Researcher: What is the target?

Modeller: A DUF5615 domain-containing protein from a Poribacteria bacterium. The site spans a helix and a nearby strand. Nothing here is measured: structures and outcomes alike are computed predictions.

Researcher: The target sequence is MKILIDMNLSIEWVNIFEQHGWHAVHWQEIGDPRASDYTIMDWALANNYVVFTRDLNFGMFLATTRAQGPSVIQVRRPNTLPHNFEDWFVEILHQHEAALERGALLTVDGDRARMRLLPFPAGGL

The starting nanobody, numbered sequentially, is QVQLVESGGGLVQAGGSLRLSCAASGYTSSILLMGWFRQAPGKEREGVAAMTLGGGSTLYADSVKGRFTISRDKGKNTVYLQMDSLKPEDTATYYCAALRRTGEYDYKLHWGQGTQVTVSS

Modelled complex:
């Protein structure tokens, strides 16, 4: 699994993900630091990366467009330091690596996490 | 629901040892990982050690590697933190936490009430 770290998260996450056996790269090493969420998502999809971000717009885009990818890991934690053991969501990544490679949204908010498979269902009743 | 009950905290001199325990009750069959966090006054809560209950894999904060050991009872949802070579900077409230699978794609992190560890010089 390859992970692209958004500008709103520390480059120190590269080392943490690599310690868990995942290739990771921070967007600052790839493209324009001011790139739109759309540009970052397009690059991630084209290069088969899972996006790791604090920005809710990535999940909103997936929901509104019913896209099949890229997969997104959204975290809503005030903590920017990767050495805090509060990264309990990493165990969830291990449980669902295959789904994240195919297309999924993982949302981590407070003490809860939820994964949804992509594409999101049609907006029927 | 899951309930976590910590025990084993107390006052100890530097260089001493303590053993913390955390017993999980309730919907324990869905617990994937248990671990320990700590928070000192004026500091952010930080992870200390964690263990997967399926495979027994362990993780340690760099500040405690070689001094602290996480372990569990076989067939039980009780984890222990053996704390050796304690230092004054280990003084904190220690919280047990459990990651529980609440659905096929849903997870919740549960917290205990905390137990105080005080290391005097």
């Amino acid at each position: 699994m390859k992970i692209l770290i958004d500008m709103n998260l520390s480059i120190e996450w590269v080392n943490i993900f690599e310690q868990h056996g995942w290739h990771a790269v921070h967007w600052q090493e790839i493209g324009d630091p001011r790139a739109s969420d759309y540009t970052i998502m397009d690059w991630a999809l084209a290069n088969n990366y899972v996006v790791f971000t604090r920005d809710l717009n990535f999940g909103m885009f997936l929901a509104t467009t019913r896209a099949q990818g890229p997969s997104v890991i959204q975290v809503r934690r005030p903590n920017t330091l990767p050495h805090n053991f509060e990264d309990w969501f990493v165990e969830i990544l291990h449980q669902h690596e295959a789904a994240l490679e195919r297309g999924a949204l993982l949302t981590v908010d407070g003490d809860r996490a939820r994964m949804r498979l992509l594409p999101f269902p049609a907006g029927g009743l | 629901q899951v309930q976590l009950v910590e025990s084993g905290g107390g006052l100890v001199q530097a260089g001493g040892s303590l053993r913390l325990s955390c017993a999980a009750s309730g919907y324990t069959s869905s617990i994937l990982l248990m671990g320990w966090f700590r928070q000192a006054p004026g500091k952010e809560r930080e992870g200390v050690a964690a263990m997967t209950l399926g495979g027994g894999s362990t993780l340690y904060a760099d500040s405690v590697k070689g001094r602290f050991t996480i372990s569990r009872d076989k067939g039980k949802n009780t984890v222990y933190l053996q704390m050796d070579s304690l230092k004054p900077e280990d003084t904190a409230t220690y919280y047990c936490a459990a990651l529980r699978r609440t659905g096929e794609y849903d997870y919740k992190l549960h917290w205990g009430q905390g137990t105080q560890v005080t290391v005097s010089s």

Trial 1 is Y107→R + L109→F in the binder. Is it worth making?

Modeller: Probably not: predicted binding falls sharply, with no reliable pose. Y107 lies against target I92 and H96, and L109 against target W88. Arginine may suit that largely nonpolar patch poorly, but the two changes can't be separated.

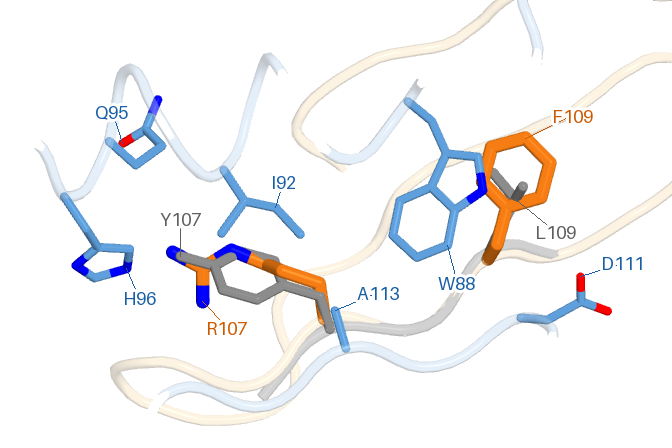
Y107→R + L109→F overlaid on the parent's pose near target W88, I92 and H96, with old side chains gray, new ones orange and target residues blue. In every panel, a dashed line is a polar contact in that particular model; only those that persist from model to model count as bonds in the text.

Researcher: Does trial 2, D106→E + Y107→F, bind more tightly or more loosely than the parent sequence?

Modeller: Far more loosely, by prediction, and its placement is uncertain. In the parent, D106 forms a salt bridge with target R114, and Y107 hydrogen-bonds to target H96. Both changes are conservative, and those contacts don't explain so large a drop.

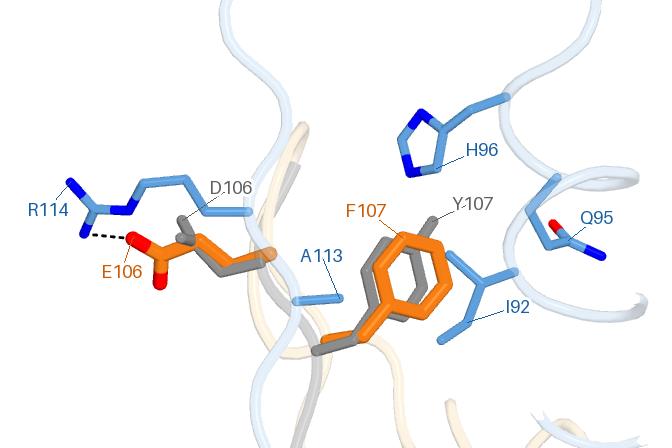
D106→E + Y107→F near target H96 and R114.

Researcher: Should I worry about trial 3, T52→N + Y107→P?

Modeller: Yes, predicted binding is much worse, with no dependable pose. T52 only grazes target E91, but Y107 pairs backbone to backbone with target A113. Proline lacks an amide hydrogen and could disrupt that pairing.

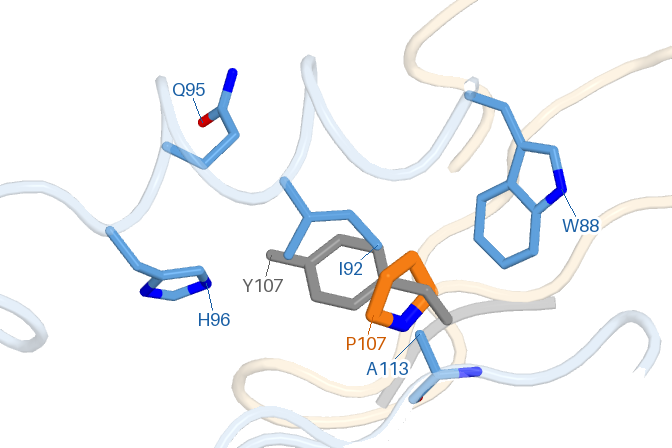
Y107→P overlaid near target I92, H96 and A113.

Researcher: Can I order trial 4, L33→M + L109→F, without losing binding?

Modeller: Yes, binding is expected to improve. M33 keeps target E91 and adds W88. F109 keeps its contacts with target W88 and D111 and adds F85, plausibly filling that aromatic patch better. Framework R45 and G47 gain backbone hydrogen bonds to target H83, while W111 loses its bond to target D111. Both changes carry forward and share the credit.

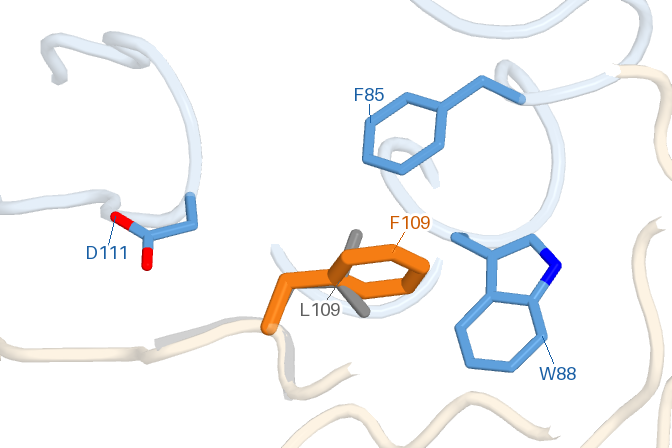
L109→F near target F85, W88 and D111.

Researcher: Is trial 5, Y105→L + F109→L, worthwhile?

Modeller: Probably not; a large loss is predicted. L105 holds on to target M115 but loses H96 and L117, and L109 loses target F85. The backbone bonds survive, which suggests that side-chain coverage matters too.

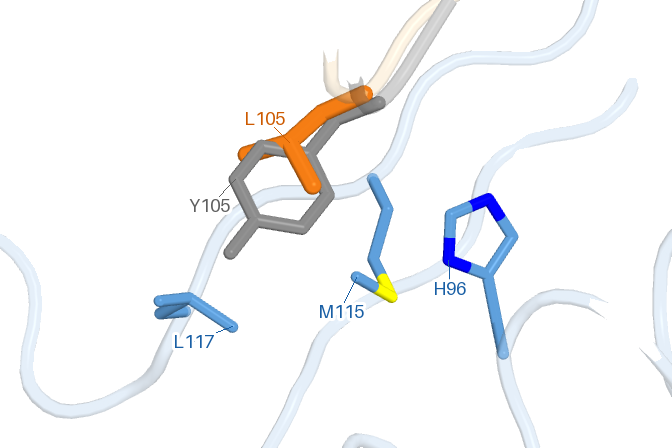
Y105→L near target H96, M115 and L117.

Researcher: Is trial 6, L59→Y + Y107→L, tighter or looser?

Modeller: Tighter, in the model. Y59 rests against target D87, as leucine does. L107 gives up the hydrogen bond to target H96 but still meets I92, Q95 and H96 and pairs with A113. That side-chain bond therefore seems dispensable. M33 also picks up target D87. Both changes join the parent sequence.

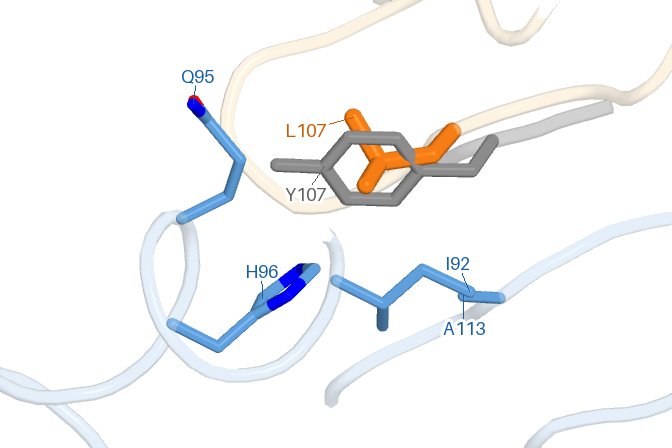
Y107→L near target I92, Q95, H96 and A113.

Researcher: Might trial 7, A97→Y + F109→T, wreck binding?

Modeller: Yes, it is predicted to worsen greatly. T109 gains a hydrogen bond to target W88 but loses F85, I92 and G110. Y97 touches W88, as alanine does, while binder M33 and A50 lose it. The new bond probably can't replace the lost nonpolar packing, and tyrosine may crowd the site. The parent stays.

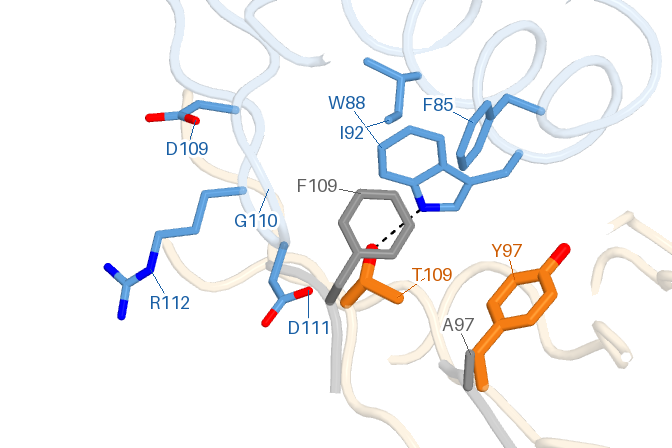
A97→Y + F109→T near target F85, W88 and I92.

Researcher: Is trial 8, A98→M + D106→E, safe to order?

Modeller: Yes, the prediction is stronger binding. Position 98 just brushes target W88 either way. In this parent, D106 hardly reaches the target strand, whereas the longer E106 forms salt bridges with target R112 and R114. That is the likelier cause, though it isn't isolated. Both changes are kept.

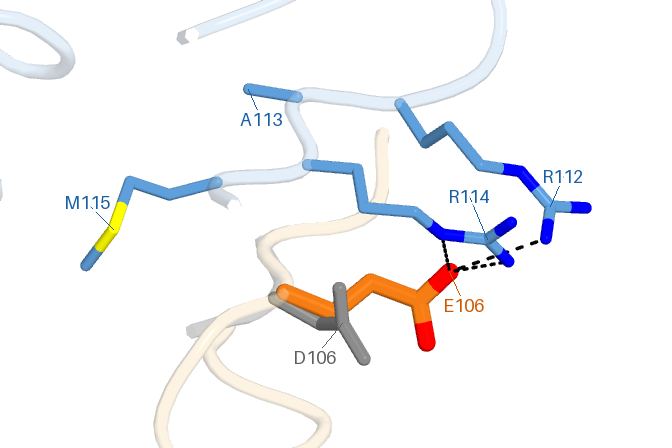
D106→E near target R112 and R114.

Researcher: What about trial 9, G35→F + F109→Y? Worth it?

Modeller: Probably not: computed binding drops steeply, and no convincing pose emerges. G35 sits close to target W88, where a ring may not fit. Tyrosine might also bury a hydroxyl where F109 meets target F85, W88 and I92.

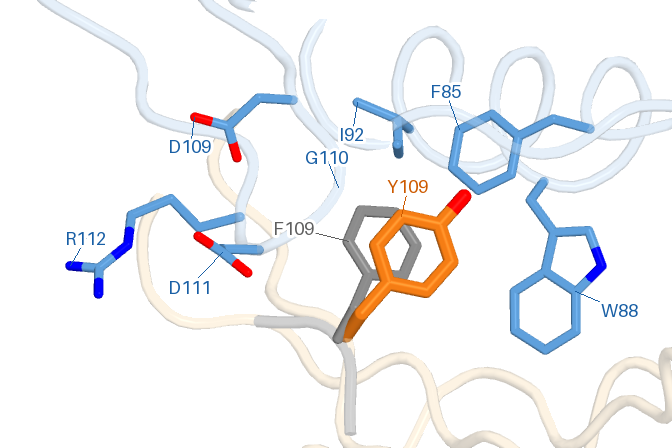
F109→Y overlaid near target F85, W88 and I92.

Researcher: Which way does trial 10, L107→M + K108→F, move binding?

Modeller: Toward looser, the model says. M107 keeps leucine's contacts. F108 lies against target R112, removing a close approach of two positive charges, while binder G47 loses its hydrogen bond to target N84. The contacts don't clearly explain the decline, and neither change is kept.

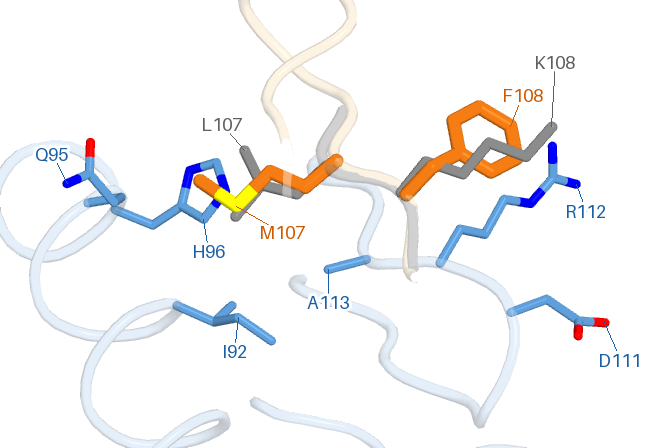
L107→M + K108→F near target I92, H96 and R112.

Researcher: Is trial 11, L107→Q + F109→N, cause for concern?

Modeller: Yes, a severe loss is expected. Q107 hydrogen-bonds to target H96, and N109 to target W88 and the G110 backbone. However, both lose target I92, and N109 also loses F85. These positions appear to need nonpolar bulk more than extra hydrogen bonds.

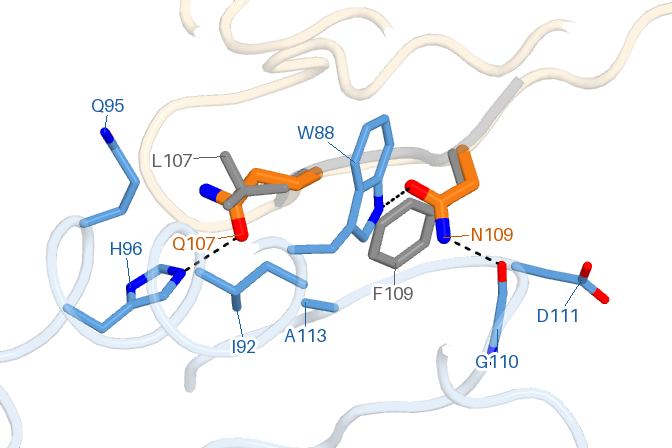
L107→Q + F109→N near target W88, I92 and H96.

Researcher: Could I order trial 12, Y105→W + E106→P, and keep binding?

Modeller: No, modelled binding falls a long way, leaving no trustworthy pose. Proline can't make E106's salt bridges to target R112 and R114, and may distort the strand pairing. Tryptophan could also fit poorly where Y105 covers target M115 and L117.

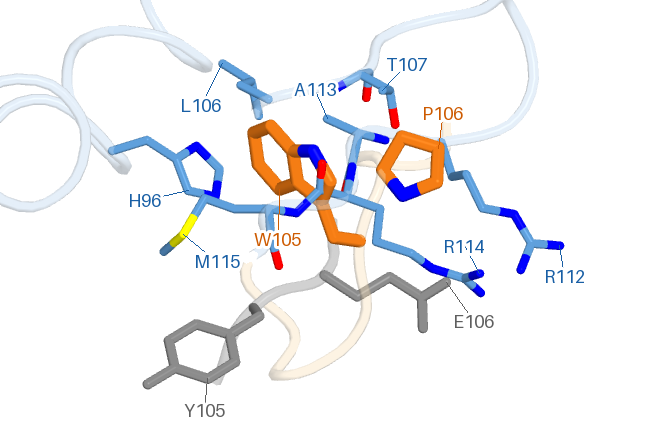
Y105→W + E106→P overlaid near target R112, R114 and M115.

Researcher: Is trial 13, L99→K + Y105→P, worth a try?

Modeller: Probably not; binding is predicted to be far weaker, with the pose unresolved. Lysine brings a charge to where L99 touches target W88, and proline could break Y105's backbone pairing with target M115. Either might be responsible.

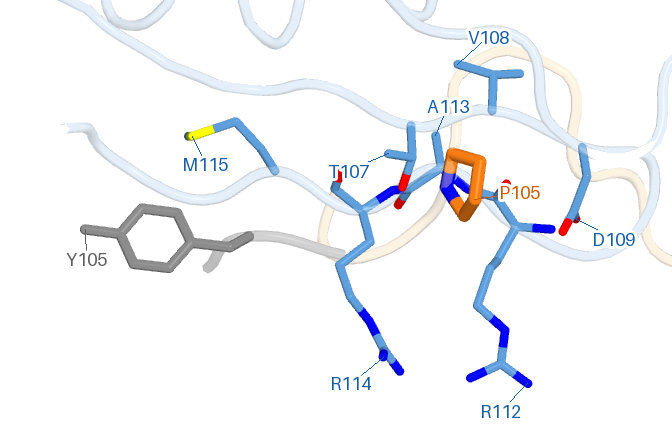
Y105→P overlaid near target R114 and M115.

Researcher: How does trial 14, M33→N + E106→G, compare with the parent sequence?

Modeller: It is predicted to bind much more loosely, and can't be placed with confidence. M33 spans target D87, W88 and E91, which the shorter, polar asparagine probably cannot do. Glycine removes the charge facing the target's arginines.

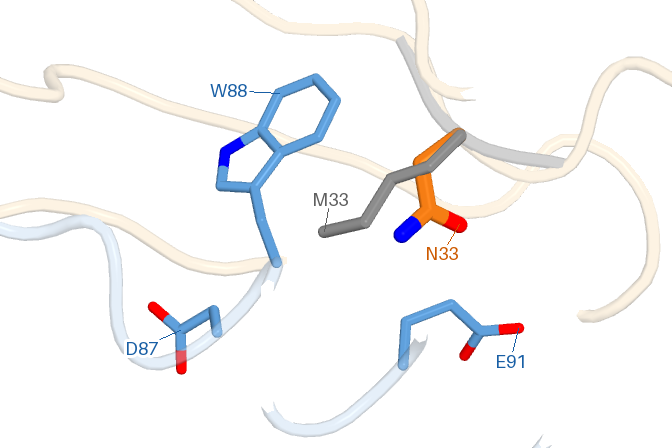
M33→N overlaid near target D87, W88 and E91.

Researcher: Should trial 15, L32→F + T52→L, worry me?

Modeller: Yes, predicted binding suffers badly. F32 keeps target Q95 and adds E91, which L52 now also presses against. Meanwhile binder M33 loses target D87, and framework E44 loses target H83. The added bulk may shift the binder, though that is an inference.

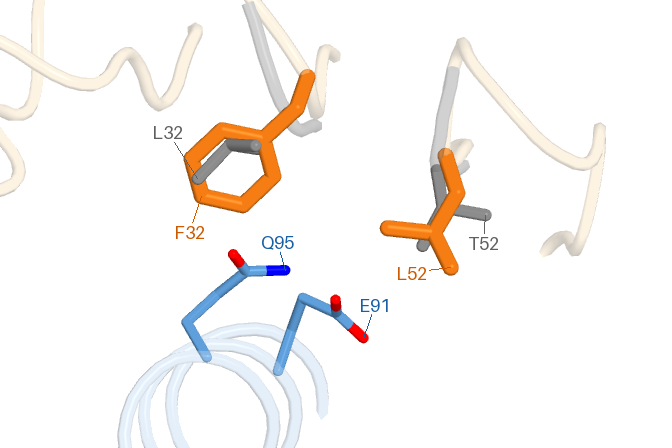
L32→F + T52→L near target E91 and Q95.

Researcher: Which design is best overall?

Modeller: The one from trial 8, carrying L33→M + L59→Y + A98→M + D106→E + Y107→L + L109→F. Its interface is confidently modelled, and its predicted binding is far better than the starting design's.

Its sequence is QVQLVESGGGLVQAGGSLRLSCAASGYTSSILMMGWFRQAPGKEREGVAAMTLGGGSTYYADSVKGRFTISRDKGKNTVYLQMDSLKPEDTATYYCAMLRRTGEYELKFHWGQGTQVTVSS

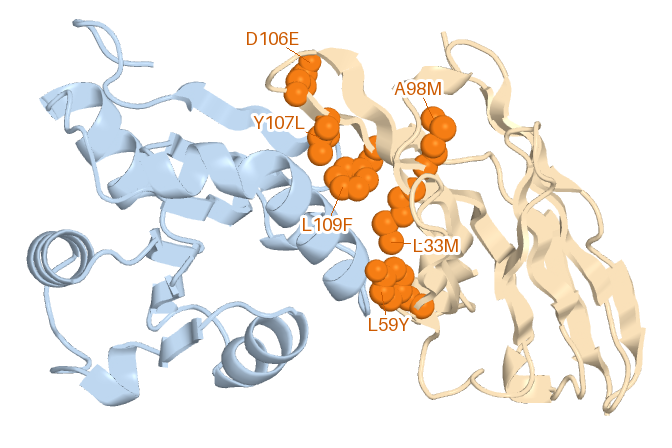
The final complex, with the target pale blue, the binder pale orange and changed side chains as orange spheres.

Researcher: So what does this target want from a binder?

Modeller: The predictions favor a CDR3 loop whose backbone at 105, 107 and 109 pairs with target M115, A113 and D111. They favor tyrosine at 105 over target M115 and L117, glutamate at 106 between target R112 and R114, leucine at 107 against target I92, and phenylalanine at 109 against target F85 and W88. Binder M33 and L99 add nonpolar cover for W88, while framework residues 44 to 47 hold the target's H83 loop.

They disfavor proline at 105 to 107, trading nonpolar packing for hydrogen bonds at 107 and 109, and extra bulk at 32, 35, 52 or 97. Because the changes come in pairs, each single-position preference remains an inference.